The target is a globin domain-containing protein from Caenorhabditis.

Target sequence: MGIILAYFRRPKLDVERIRGVWMDHINGNDEYFQEVIRRICKRNEGIRTAMLAQNAQHAESEAEEDFVLSNIADRVSAFFHQLVEDDVLRDTMALKRHCYDLGRQHAAYSKKQLKISYWEEFTLTMMDVLEQSYPETSKEEQKAWLHFQRFVNENMLDGYLDALSYNSKHA

Starting minibinder: SLFAKASSLAQAFLDSDDGDDENVRFLSLMDIFYSVFGDDDVDVDVDDSLKFQRLVVDGSDNALDYFLSLAEKYDEKREQ

Folding the sequences together gives this model.
Amino acid sequence: MGIILAYFRRPKLDVERIRGVWMDHINGNDEYFQEVIRRICKRNEGIRTAMLAQNAQHAESEAEEDFVLSNIADRVSAFFHQLVEDDVLRDTMALKRHCYDLGRQHAAYSKKQLKISYWEEFTLTMMDVLEQSYPETSKEEQKAWLHFQRFVNENMLDGYLDALSYNSKHA
Amino acid sequence: SLFAKASSLAQAFLDSDDGDDENVRFLSLMDIFYSVFGDDDVDVDVDDSLKFQRLVVDGSDNALDYFLSLAEKYDEKREQ
Repeated sequence: MGIILAYFRRPKLDVERIRGVWMDHINGNDEYFQEVIRRICKRNEGIRTAMLAQNAQHAESEAEEDFVLSNIADRVSAFFHQLVEDDVLRDTMALKRHCYDLGRQHAAYSKKQLKISYWEEFTLTMMDVLEQSYPETSKEEQKAWLHFQRFVNENMLDGYLDALSYNSKHA
Repeated sequence: SLFAKASSLAQAFLDSDDGDDENVRFLSLMDIFYSVFGDDDVDVDVDDSLKFQRLVVDGSDNALDYFLSLAEKYDEKREQ
């Protein structure tokens, strides 16, 4: 587990291009993360169910469920906004800590273990929306954004898996 | 060469039990991909990288064949 995840720390983050993608297309634009959540939930019912089970204890209609998913998209947007701040994005240890801590929180949210592929569906959907909705984005920017998403995912998975190991010892 | 390294890693994967579990399969295939293509000198196109990841996530039986075809592609580019 740790050997494979440590390997994902390559390649290096291109801070300038990551911030460029954010400032040019995502900052102040609530459509990016709303579309990501909409697509991944439509494509993968297991992901939709997991998100709703943790957040929609009393949702009684499809409209109420859509509102919950929209709020999740807002929280995801706020998380990435925090990460892409210049002083955070340039500080690899701060980045790792933020991602790791969120990963640990996901283990606390669900009694049912999340598939690792769900986390990768998120990465792929983030890239699909960037490429399809902002085709003016250069290949270098797309590559920088992909490496950033993989870095985030790797460190969240570290936190998630560590929390699962701790929880099983103390259950 | 990239192809020789990729072929060795692909064979090691096929000889292992790593394909038996969905999560282990994903992590192992991404690991061999980065073992060959993670070096900045190779400079893999983002589209190629995403296509491989999509094949792995979808559980496609074609993921290793595509991986090997990428190794051939980038060997040819390095020789030019």

Every structure and binding outcome here comes from computation, not experiment.

## Step 1: F33Y

True or false: F33Y is predicted to bind less tightly than the starting design? False; predicted binding is roughly equal. Phe33, in the binder's helix 2, has no lasting target contact, and the added hydroxyl leaves tyrosine only grazing the target's Arg150.

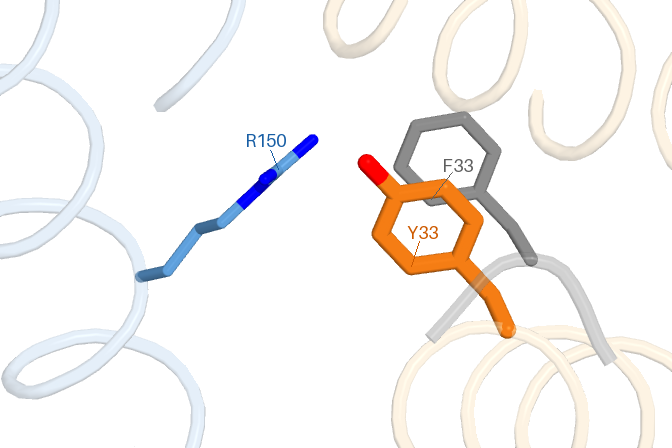
F33Y beside target Arg150, with the old side chain gray, the new one orange and target residues blue. These views use one predicted model apiece and draw its polar contacts as dashes; a bond that most other predictions lack is treated as absent in the text.

## Step 2: L27P

With L27P, would the modelled binder hold on more firmly? No, about as firmly as before. Binder Leu27 brushes the target's Ile4, Leu5 and Ile116, whereas proline, which tends to disrupt helices, makes no stable contact. The pose shifts, and binder Asn23 and Phe26 lose their contacts with Ile116. Possibly in compensation, binder Arg25 gains a salt bridge to target Asp158 and packing against Leu161, while binder Met30 meets target Glu120.

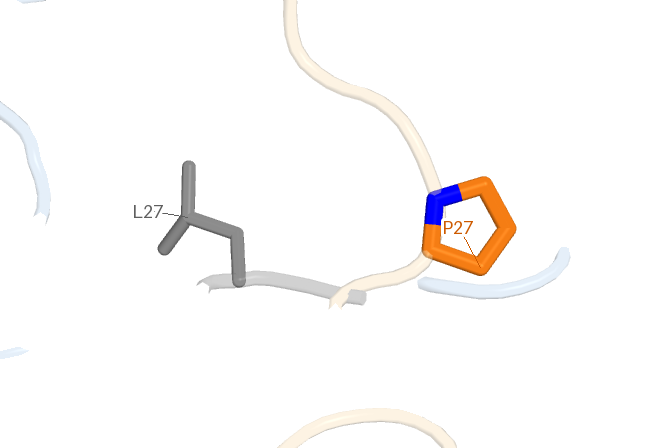
L27P, with the old binder laid onto the new pose and no target residue close enough to draw.

## Step 3: S35M

Does S35M damage predicted binding? It doesn't; binding is stable in the model. Neither serine nor the longer, greasier methionine engages the target consistently from this helix 2 position.

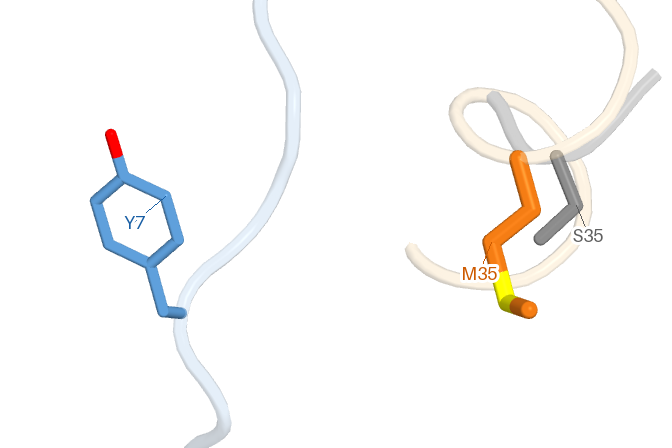
S35M with target Tyr7.

## Step 4: L50Q

Is the L50Q variant a stronger binder? No, it is predicted to be far weaker. Leu50, in the binder's helix 3, rests against the target's Met127 and Leu146. With glutamine, the binder cannot be placed reliably, probably because a polar amide suits this hydrophobic patch poorly.

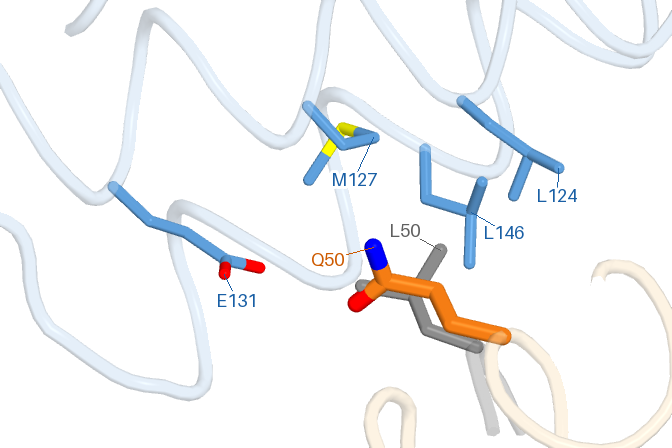
L50Q with target Leu124, Met127, Glu131 and Leu146.

## Step 5: D31S

Is D31S expected to keep, gain or lose binding? It is likely to keep it. Asp31, in the binder's helix 2, skims the target's Ile4 and Tyr7, and serine skims Ala6 and Phe8 instead. Binder Leu27 gains packing against target Leu157, and binder Asp58 a salt bridge to target Arg43, without a net benefit.

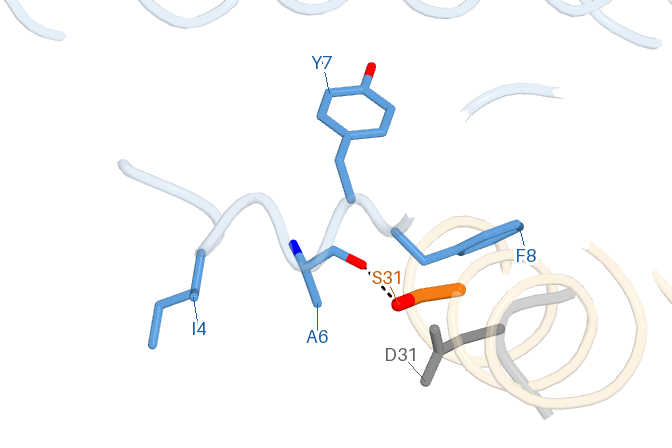
D31S with target Ile4, Ala6, Tyr7 and Phe8.

## Step 6: D31E

True or false: D31E is predicted to bind less tightly than the running best? False; the two come out about equal. Glutamate keeps the charge and reaches one carbon further, trading aspartate's glancing contacts for packing against the target's Ala6.

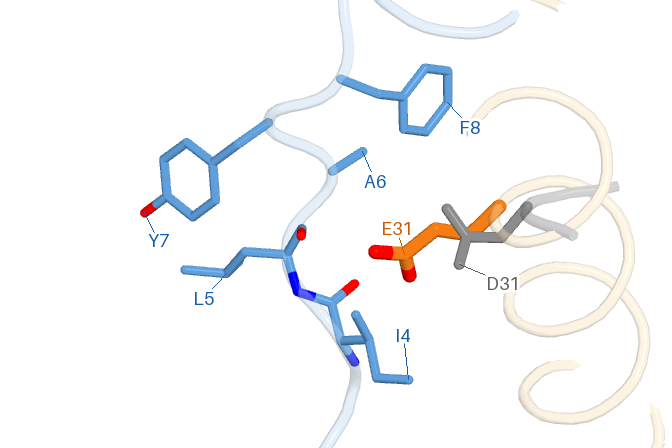
D31E with target residues Ile4 through Phe8.

## Step 7: D31L

Would D31L give a firmer hold on the target? No, the predicted hold is less firm. Leucine nestles against the target's Leu5 and Phe8, more contact than aspartate makes, so the contacts do not explain the loss. Since serine and glutamate are tolerated, this position may prefer a polar side chain.

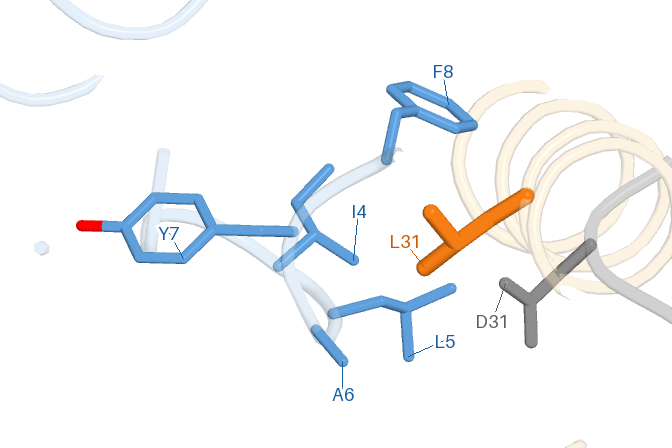
D31L with target residues Ile4 through Phe8.

## Step 8: S35Q

Does S35Q harm binding? It doesn't; computed binding holds steady. Glutamine just reaches the target's Arg9, where serine has no regular partner. As with methionine, extra length here seems to add little.

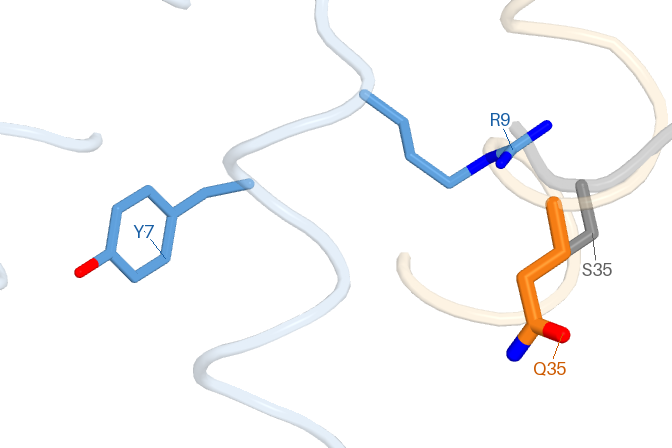
S35Q with target Tyr7 and Arg9.

## Step 9: S28Y

Does S28Y make a stronger binder? No, it is predicted to bind about as well. Ser28, in the binder's helix 2, has no persistent target contact, and even a bulky tyrosine only brushes the target's Ile3.

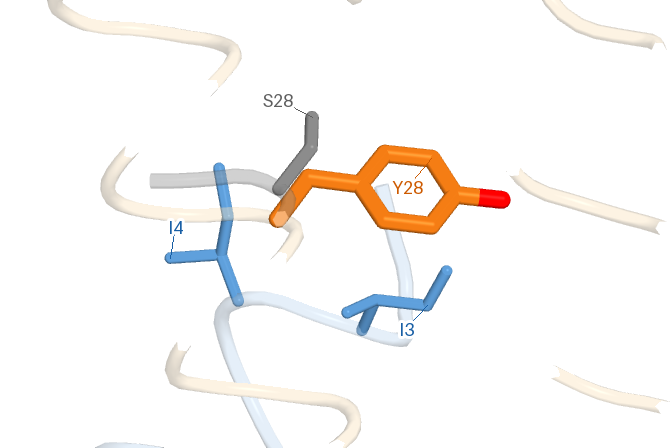
S28Y with target Ile3 and Ile4.

## Step 10: D39S and L50A

Should D39S with L50A be expected to keep, gain or lose binding? The pair is likely to lose binding, and the model finds no dependable pose. The binder's loop residue Asp39 has no firm target contact to give up, whereas alanine removes most of the side chain that meets the target's Met127 and Leu146. Given L50Q, losing leucine is the likelier cause, though neither mutation is tested alone.

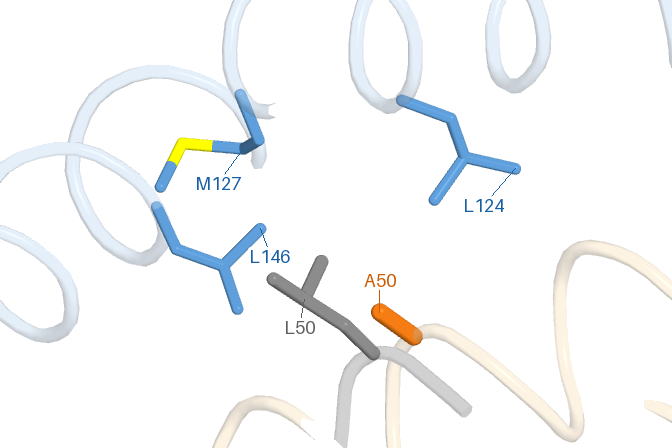
L50A with target Leu124, Met127 and Leu146.

## Step 11: E22D and S49E

True or false: E22D with S49E binds less tightly than the running best? False; it is predicted to bind more tightly and replaces the starting design as the running best. In the binder's helix 2, Asp22 keeps glutamate's salt bridge to target Lys115. In helix 3, Ser49's hydrogen bond to target Arg150 gives way to a salt bridge from Glu49, which also hydrogen-bonds to His147 and lies against Leu146. Binder Asp31 gains packing against target Tyr7. An acid beside arginine is a plausible source of the gain, but the two mutations cannot be credited separately.

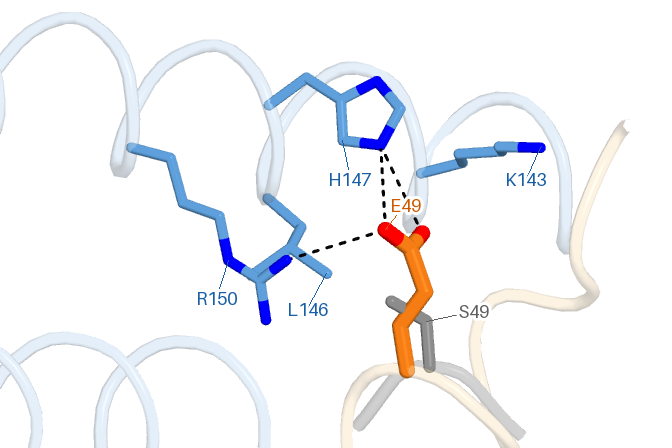
S49E with target Lys143, Leu146, His147 and Arg150.

## Step 12: K5A

With K5A added, would the binder hold on more firmly? Yes, more firmly in the prediction, so it is carried forward. Neither lysine nor alanine at this position in the binder's helix 1 contacts the target steadily. Binder Tyr34 gains packing against target Pro11, while binder Leu27 loses it with target Ile4. These contacts offer no clear explanation; alanine's preference for helices might help indirectly.

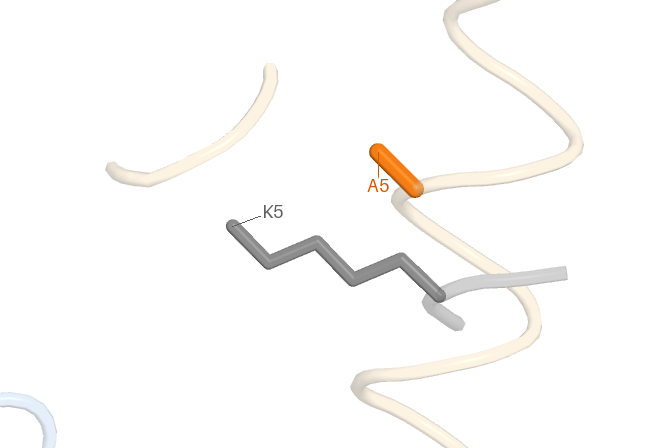
K5A, with no target residue close enough to draw.

## Step 13: D31S

Does D31S damage binding in the current running best? It does; predicted binding suffers. Binder Asp31 now forms a salt bridge with the target's Arg10, whereas uncharged serine only grazes Ile4, Ala6 and Tyr7. Binder Tyr34 also loses target Pro11. The same mutation may be neutral in step 5 because there is no such bridge to lose there.

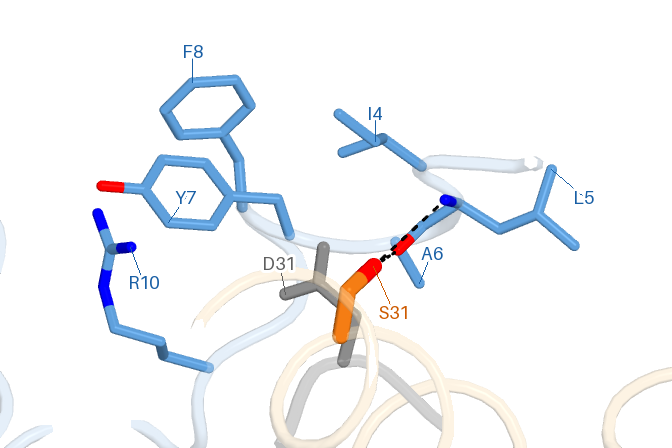
D31S with target residues Ile4 through Phe8, and Arg10.

## Step 14: Q53K

Is the Q53K variant a stronger binder? Yes, it is predicted to be stronger and becomes the running best. Gln53, in the binder's helix 3, only lightly touches the target's Leu124, Leu146 and Arg150. Lysine packs against Leu124 and Glu120 and forms a salt bridge with the latter, so its long stem and positive tip both appear useful. Binder Asp22 regains its bridge to target Lys115 and binder Phe26 meets target Ser117, though the Tyr34 contact with target Pro11 disappears.

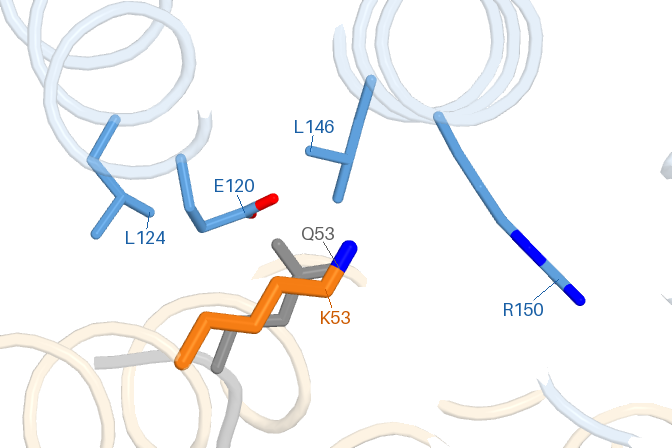
Q53K with target Glu120, Leu124, Leu146 and Arg150.

## Step 15: D18E and N23G

Is D18E with N23G expected to keep, gain or lose binding? It is likely to lose binding. In a binder loop, Glu18 brushes the target's Met1 and Gly2, where aspartate has no stable contact. Binder Asn23 hydrogen-bonds to the backbone of target Leu114 and Ile116 and packs against Ile116. Glycine loses all of this, and binder Asp22's salt bridge goes too. N23G is the likelier cause, although it is not tested alone.

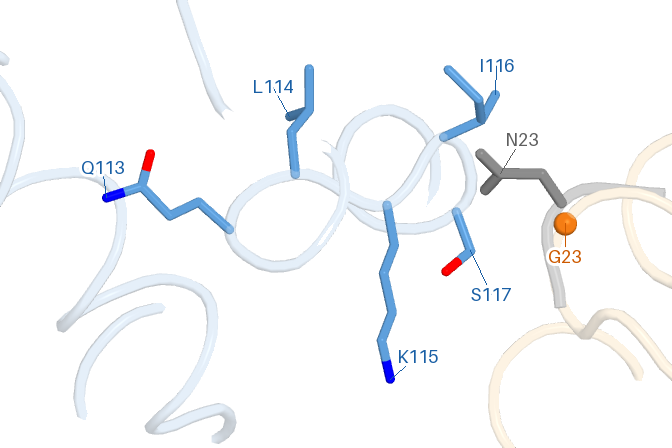
N23G with target Gln113, Leu114, Lys115, Ile116 and Ser117.

## The final design

The overall best carries K5A, E22D, S49E and Q53K, and is predicted to bind far better than the start.

Final sequence: SLFAAASSLAQAFLDSDDGDDDNVRFLSLMDIFYSVFGDDDVDVDVDDELKFKRLVVDGSDNALDYFLSLAEKYDEKREQ

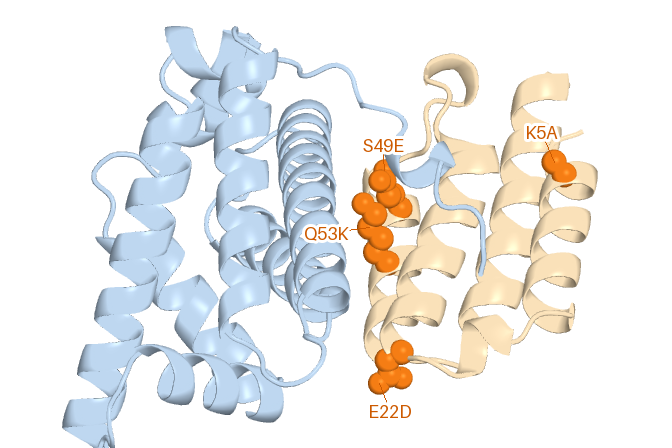
The final complex, with the target pale blue, the binder pale orange and the mutated side chains as orange spheres.

## What this target wants

On the binder's helix 3, the predictions favor hydrophobic Leu50 against target Met127 and Leu146, flanked by Val46 and Val57. Complementary charges surround it: binder Lys53 and Arg54 pair with target Glu120 and Asp128, and binder Asp47 and loop residue Asp43 with target Lys139 and Lys143. Binder Glu49 belongs to a favored pair of mutations, though the final model retains only its packing against target Leu146.

On helix 2, the predictions favor an acid at 22 for target Lys115, Asn23 for backbone hydrogen bonds, and aspartate at 31, whose partner varies between models. Binder Phe26 and Leu27 cover target Ile116, and binder Tyr34 lies against target Arg150.

The models argue against a polar or small residue at 50, leucine or (in the improved design) serine at 31, and probably glycine at 23. The larger side chains tried at 28, 33 and 35 bring no predicted gain.